# Refining a minibinder against a bacterial YbaK domain

The binder covers a patch of the target where hydrophobic side chains from a strand and its neighboring loops lie among exposed backbone groups, several lysines and an arginine. The target is a bacterial YbaK/aminoacyl-tRNA synthetase-associated domain-containing protein, and the binder is a three-helix design of 79 residues.

Target sequence: MSVERVREYFRGKGIEERILEFDVSSATVELAAKALHCEGKRIAKTLSFHVGDRVILIVTAGDAKIDNQKYKSQFGAKARMLSCDEAELLTGHPVGGVCPFAVNDGVDVYLDQSLRRFETVFPACGSSNSAIELTAEELEEHSDSLGWVDVCKGWK

Starting binder: DDDELFEEILREIRELRRRYLEEGGLSREEIARILAYLEQYLDMFGDDDDDDDDGDAGRYIIEEIYRFRQSFIAALNAN

Structure prediction before any mutation:
């Protein structure tokens, strides 16, 4: 999966020109914030998990961490991350470029409340050196999310 | 079963380290992939001041992740 696949996905939505690509890595919150010259909390990171037979993505703010009790209350099980090899196979995006756009069929996307603090946030676009600036509403629309959850701590 | 999960995670982190440190040079894409994956584990295992149902195994995993992560960030910043 490459930034070109996400670009084609966004071309169907009319926003492919908004993708930002960097000369440097943006694979972590710290690196992305440096590349974008923004606060790390405005970076939208995407985490991947098993929930039984389901694969889910949760998009969170850069300063947010999973709260295991909130996660368990929401999903009925303890958090279990996808392995490095599973991430690409099951989500359609390699680790380092996991994002909620152009994901494999059957992957469920959730958005964490921590993102709603900001007018815009910066999710990745399928590579370790790309991002896009979206409002919370645009992120919800373009990720085809199942909705907003409250499963993080450390962001209030 | 939590002990088995933590041991599985630790095995995976160590194998990633072995593959990239022992099997030759690391491309920028390979380094970025490892860093993103390690960041996910850091998101799971929080600060010292949170409740830590993870116990000693969780703390050990966090220390291994930090050590490994710092070396790869330095490699990315070298160029």
């Amino acid at each position: 999966m490459s930034v070109e696949r996400v670009r084609e996905y966004f071309r169907g939505k009319g926003i492919e020109e908004r993708i930002l690509e960097f000369d440097v890595s943006s694979a972590t919150v710290e690196l992305a914030a440096k590349a974008l010259h923004c606060e790390g909390k405005r970076i939208a990171k995407t985490l991947s998990f098993h929930v039984g037979d389901r694969v889910i993505l949760i998009v969170t703010a850069g300063d947010a961490k999973i709260d295991n009790q909130k996660y368990k209350s929401q999903f009925g099980a303890k958090a279990r991350m996808l392995s490095c090899d599973e991430a690409e196979l099951l989500t359609g995006h390699p680790v380092g470029g996991v994002c909620p756009f152009a994901v494999n069929d059957g992957v469920d996307v959730y958005l964490d409340q921590s993102l709603r603090r900001f007018e815009t946030v910066f999710p990745a676009c399928g590579s370790s050196n790309s991002a896009i600036e979206l409002t919370a509403e645009e992120l919800e629309e373009h990720s085809d999310s199942l909705g907003w959850v409250d499963v993080c701590k450390g962001w209030k | 079963d939590d002990d088995e999960l933590f041991e599985e995670i630790l095995r995976e982190i160590r194998e990633l380290r072995r593959r990239y440190l022992e099997e030759g040079g690391l491309s920028r894409e390979e380094i970025a992939r490892i860093l993103a994956y390690l960041e996910q584990y850091l998101d799971m295992f929080g600060d010292d001041d949170d409740d830590d149902d993870d116990g000693d195994a969780g703390r050990y995993i966090i220390e291994e992740i930090y050590r490994f992560r710092q070396s790869f960030i330095a490699a990315l910043n070298a160029n």

The binder's second helix lies across target L47, M81 and V95. Its first helix follows the target stretch from K78 to S83, and an acidic loop reaches target K65 and K153. All structures and outcomes here are computed predictions, plausible but untested by experiment. Each variant is built on the current lead, the best design so far, and compared with it.

1. R28→K + D50→N. Binder R28 grazes target V24 and S25, while binder D50 forms a salt bridge with target K153. Predicted affinity is essentially unchanged, and the starting design remains the lead. Neither new residue holds a steady contact, but binder D49 takes over the bridge to K153, suggesting that the acidic loop has charge to spare.

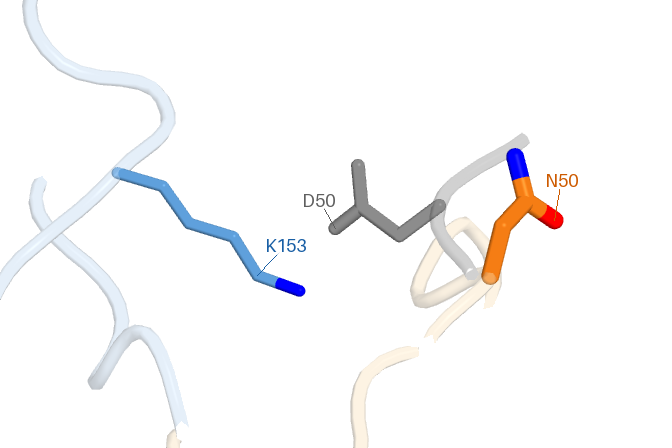
Binder D50→N near target K153, with the old side chain gray, the new one orange and the target blue. In every panel, a dashed line is a polar contact in that particular model; the text goes by what most predictions agree on, which may be fewer bonds.

2. L16→P + D43→S. Binder L16 brushes target C84. Binder D43 pairs with the charge of target K45, touches target L47 and shares a backbone hydrogen bond with target I66. The calculation has no clear preference, so the lead stays. S43 keeps the backbone bond and hydrogen-bonds to K45, so a small polar side chain may be an adequate substitute for the acid. P16 makes no lasting contact.

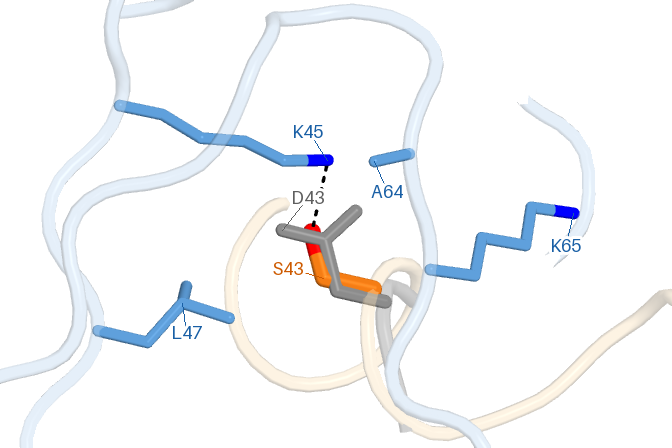
Binder D43→S with target K45, L47, A64 and K65.

3. L5→Y + D54→E. Binder L5 only skims target A79 and R80, as binder D54 does target N68. The modelled interaction gets much stronger, and this variant becomes the current lead. Y5 lies against target R80 and hydrogen-bonds to the backbone of target M81, whereas E54 merely grazes target K78. The binder also shifts, bringing its D1 into a salt bridge with R80. Tyrosine is the likelier contributor, since it offers a broad ring tipped with a hydroxyl, although the two substitutions are not tested separately.

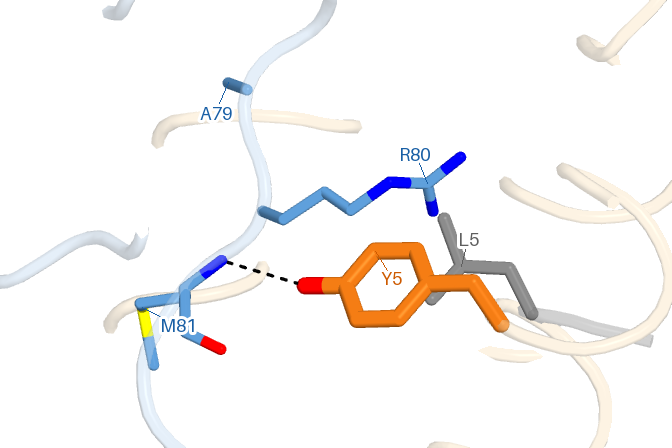
Binder L5→Y with target A79, R80 and M81.

4. Y41→F + D43→M + D49→E. Binder Y41 rests on target M81, binder D43 bridges to target K45, and binder D49 has no stable partner. This combination underperforms in silico and is dropped. F41 still meets M81, and E49 remains free. M43 touches target K45 and L47 but cannot pair with a charge, and the pose shifts. Given that serine is tolerated here, leaving K45 without its polar partner is a plausible cost.

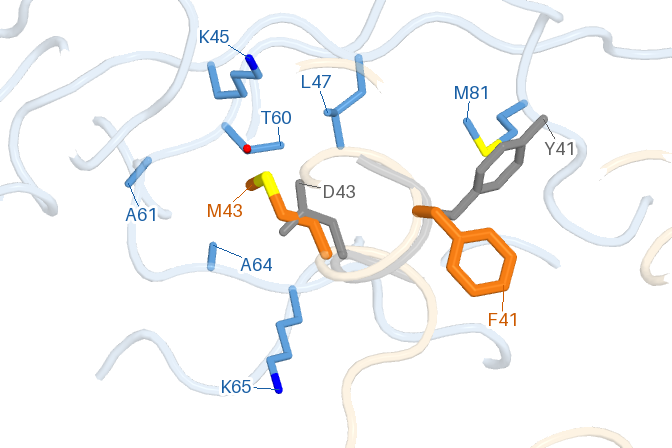
Binder D43→M + Y41→F with target residues including K45, L47 and M81.

5. Q40→N + M44→V + D49→T. Binder Q40 contacts target L47 and M81 and hydrogen-bonds to the backbone of target T46. Binder M44 sits among target F49, I66, A79 and M81, while binder D49 is unengaged. Predicted affinity is higher, and all three substitutions are carried forward. N40 retains L47, V44 retains F49 and M81, and T49 stays free. The shorter side chains may let the second helix settle differently: binder L35 and E39 now meet target T28, and binder A36 meets target V95.

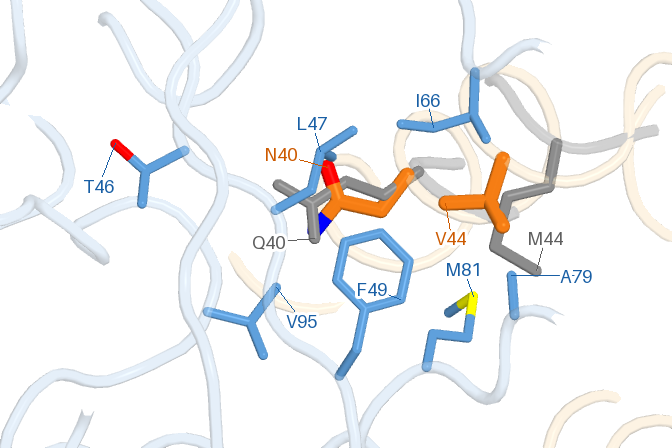
Binder M44→V + Q40→N with target residues including T46, L47, F49 and M81.

6. A32→L + Y37→W. Binder A32 lightly touches target S25, A27 and S128, and binder Y37 lies over target M81, S83 and C84. The modelled interaction holds about level, leaving the lead in place. L32 remains peripheral, while W37 adds target V95 and a hydrogen bond to the backbone of target L82. Losses elsewhere may offset this, as binder E12, L35 and A36 give up contacts.

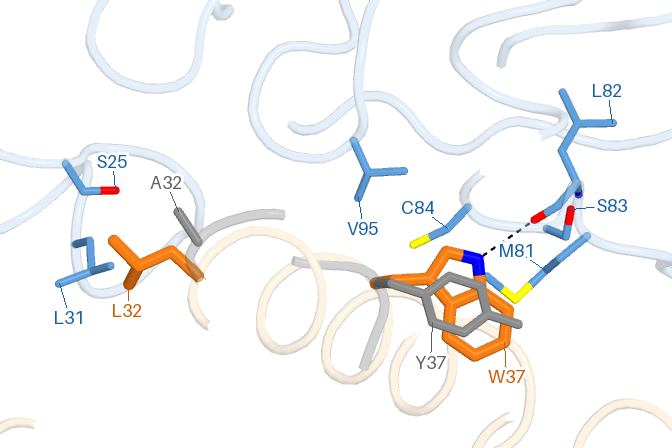
Binder Y37→W + A32→L with target residues including S25, M81, L82 and V95.

7. Y5→W + N40→V + F45→I. In the current lead, Y5 engages target R80 and the M81 backbone, N40 touches target L47, and F45 covers target A79 and M81. The calculation strongly disfavors this variant. In a shifted pose, W5 moves to target K78 and the A79 backbone, V40 touches L47 and M81, and I45 has no steady contact. Losing both the tyrosine's anchorage and the phenylalanine's packing could explain the large drop, though the valine may share the blame.

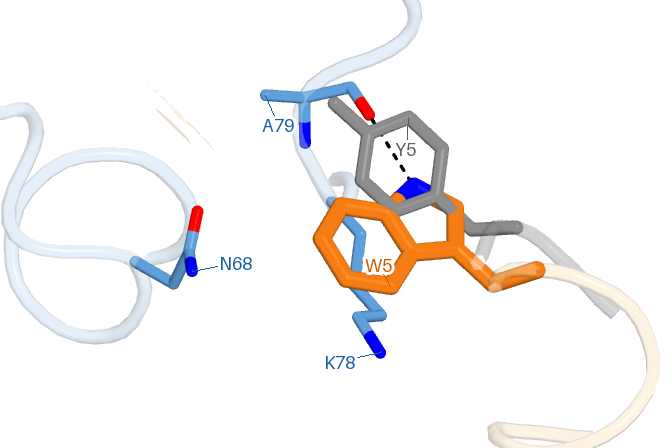
Binder Y5→W with target N68, K78 and A79, the old binder laid onto the new pose.

8. Y5→R + L35→I + E39→D. Binder Y5 holds target R80 and the M81 backbone, and binder L35 and E39 both lean on target T28. Predicted affinity is lower, so the lead is kept. R5 still touches R80 but bonds to the backbone of target A79 instead, and binder D2 loses its bridge to R80. I35 keeps T28, which the shorter D39 hardly reaches. Placing one arginine against another is probably part of the penalty.

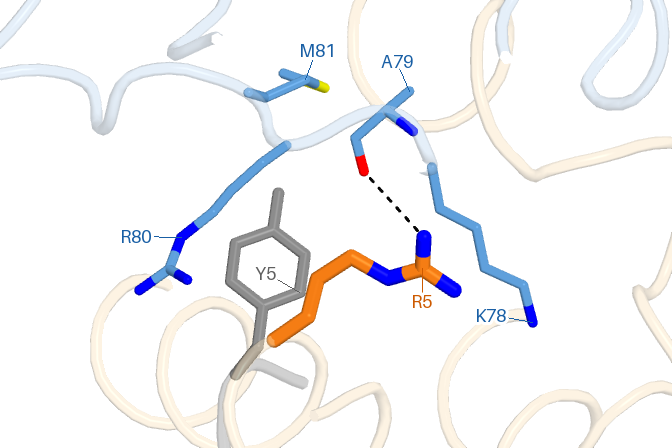
Binder Y5→R with target K78, A79, R80 and M81.

9. D2→M + E12→M + Y37→W. Binder D2 forms salt bridges with target K78 and R80. Binder E12 bonds to the backbone of target C84 but sits near the like charge of target D85, and binder Y37 covers target M81, S83 and C84. The variant outperforms the lead in silico and replaces it. M2 lies along K78 and R80, M12 rests on S83 and C84, and W37 again reaches target V95 and the L82 backbone. Because the same tryptophan brings no net gain in variant 6, the methionines probably matter, perhaps by adding nonpolar contact and easing repulsion from D85.

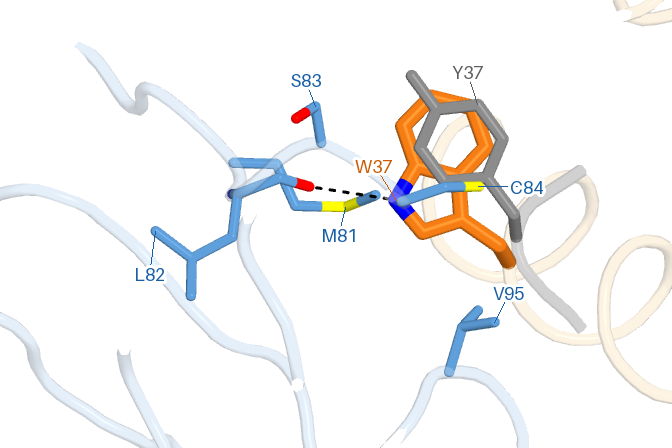
Binder Y37→W with target M81, L82, S83, C84 and V95.

10. Y20→A + D56→P + A57→I. None of these binder residues, Y20 in the first helix or D56 and A57 in the third, is in steady contact with the target. The modelled interaction gets weaker, and the variant is set aside. The replacements make no steady contact either, yet binder Y5, R33 and A36 lose some packing. Direct contacts do not explain this, and an effect on the binder's own fold is one possibility.

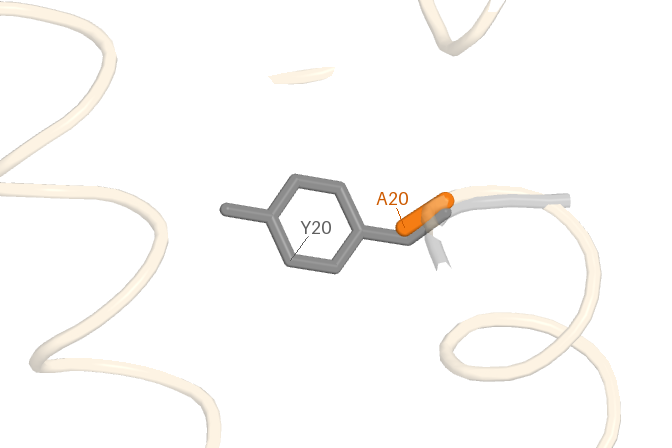
Binder Y20→A, with no target residue near enough to be drawn.

11. F45→Y + I65→A + Q70→R. Binder F45 touches target A79, while I65 and Q70, on the binder's third helix, have no regular target partner. Predicted affinity stays about the same, and nothing is carried forward. Y45 adds hydrogen bonds to the backbone of target A79 and M81. These may only repay the cost of taking the hydroxyl out of water. A65 and R70 remain unengaged.

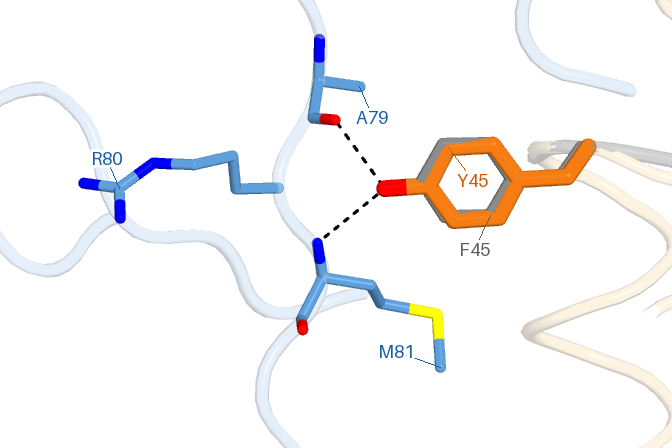
Binder F45→Y with target A79, R80 and M81.

12. R33→Q + N40→Q + R67→E. Binder R33 stretches over target V95, G96 and S128, binder N40 touches target L47 and M81, and binder R67 has no steady contact. This set is disfavored by the calculation. Q33 keeps only V95, and E67 stays free. Q40 keeps only L47, without recovering its earlier bond to target T46. Reduced coverage at positions 33 and 40 is a reasonable explanation, though their shares cannot be separated.

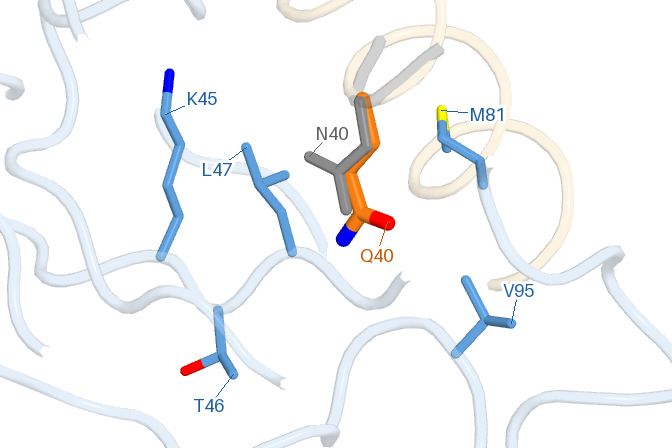
Binder N40→Q with target K45, T46, L47, M81 and V95.

13. A32→L + A36→M + V44→H. Binder A32 skims the target around S25, binder A36 sits against target A27 and T28, and binder V44 contacts target F49 and I66. Predicted affinity is far lower, and the lead stands. L32 stays marginal, and M36 extends to target V95 and G96. H44 trades F49 for target A79, and the backbone bond between binder D43 and target I66 disappears. Extra bulk at 36 and a polar ring at 44 may keep the helix from seating closely.

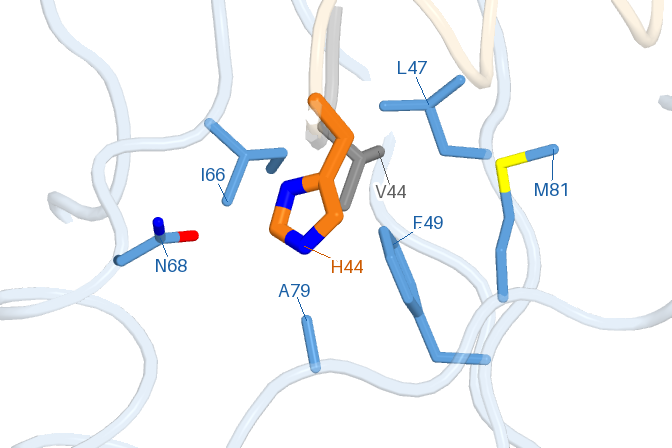
Binder V44→H with target residues including F49, I66, A79 and M81.

14. N40→F + F45→E + L76→F. Binder N40 meets target L47 and M81, binder F45 meets target A79, and binder L76 grazes target L31. The modelled interaction weakens, so these substitutions are discarded. F40 adds target K45 and F76 sits more firmly on L31, but E45 scarcely reaches A79, and binder R33 and L35 lose contacts. A carboxylate probably suits the nonpolar spot at A79 poorly, and the ring at 40 may crowd the helix.

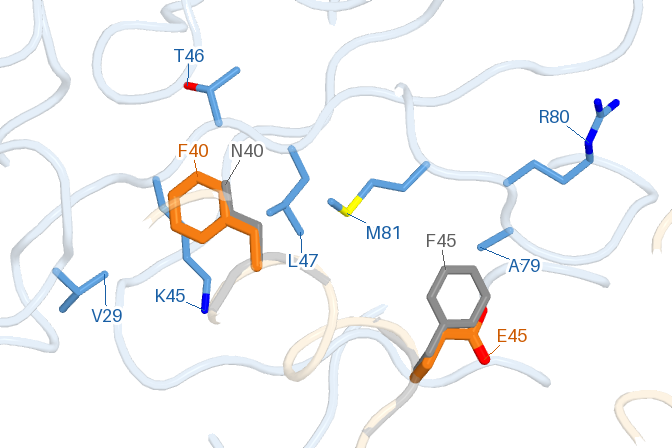
Binder N40→F + F45→E with target residues including K45, L47, A79 and M81.

15. F45→Y + Q70→R. Binder F45 rests on target A79, and binder Q70 has no target partner. The variant performs on a par with the lead in silico and is not adopted. Y45 again bonds to the backbone of target A79 and M81, while R70 stays free. The match with variant 11 suggests that I65→A has little effect there.

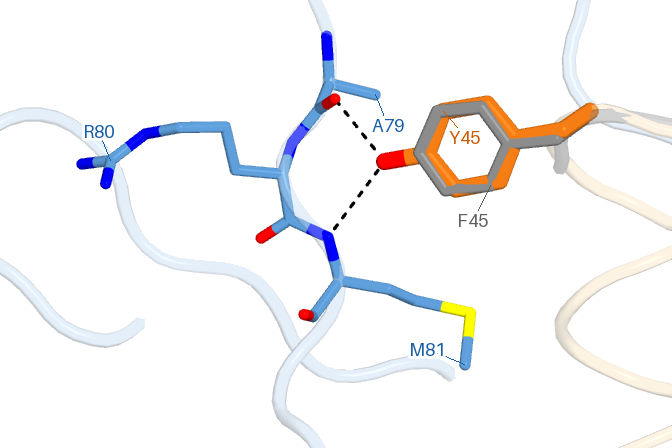
Binder F45→Y beside target A79, R80 and M81.

16. Y41→F + F45→Y. Binder Y41 lies against target M81, and binder F45 against target A79. The calculation finds little difference, so the lead is retained. F41 preserves the M81 contact and Y45 makes its backbone bonds, while binder E54 replaces binder D53 as the partner of target K78. The hydroxyl at 41 appears dispensable, which makes D43→M the more likely liability in variant 4.

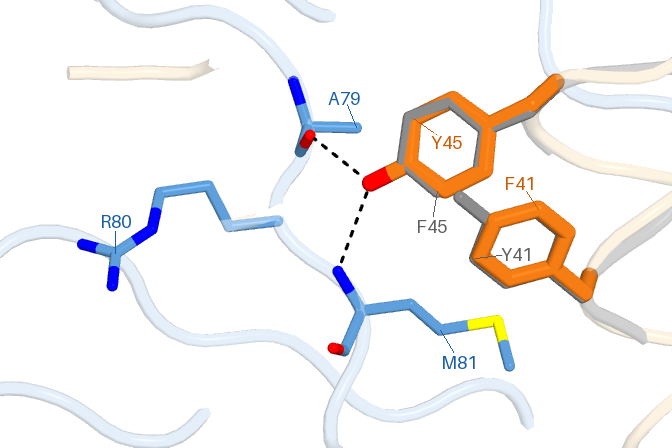
Binder F45→Y + Y41→F with target A79, R80 and M81.

The best design overall is variant 9, which carries D2→M + L5→Y + E12→M + Y37→W + Q40→N + M44→V + D49→T + D54→E. Its predicted affinity is far higher than that of the starting binder, and its interface is modelled with confidence.

Final binder: DMDEYFEEILRMIRELRRRYLEEGGLSREEIARILAWLENYLDVFGDDTDDDDEGDAGRYIIEEIYRFRQSFIAALNAN

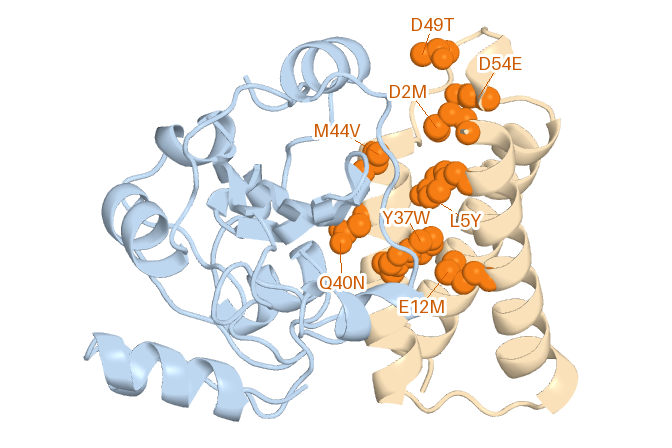
The whole final complex, with the target pale blue, the binder pale orange and side chains that differ from the start as orange spheres.

Since every variant combines substitutions, the target's preferences at single positions are inferences. On the binder's first helix, the predictions favor tyrosine at 5, lying against target R80 and bonding to the M81 backbone, with flexible nonpolar side chains at 2 and 12. On the second helix, they favor aromatic rings at 37, 41 and 45 over the target stretch from A79 to C84, compact residues at 36, 40 and 44 (alanine, asparagine and valine), and a long arginine at 33. Binder position 43 is best kept acidic or small and polar for target K45, with its backbone bond to target I66 intact, while the acidic loop supplies partners for target K65 and K78.

The predictions argue against tryptophan or arginine at binder position 5, bulky replacements at 36 and 40, histidine at 44, a nonpolar side chain at 43 and loss of the ring at 45. They also counsel care with substitutions away from the interface, and show that an added hydrogen bond need not raise predicted affinity.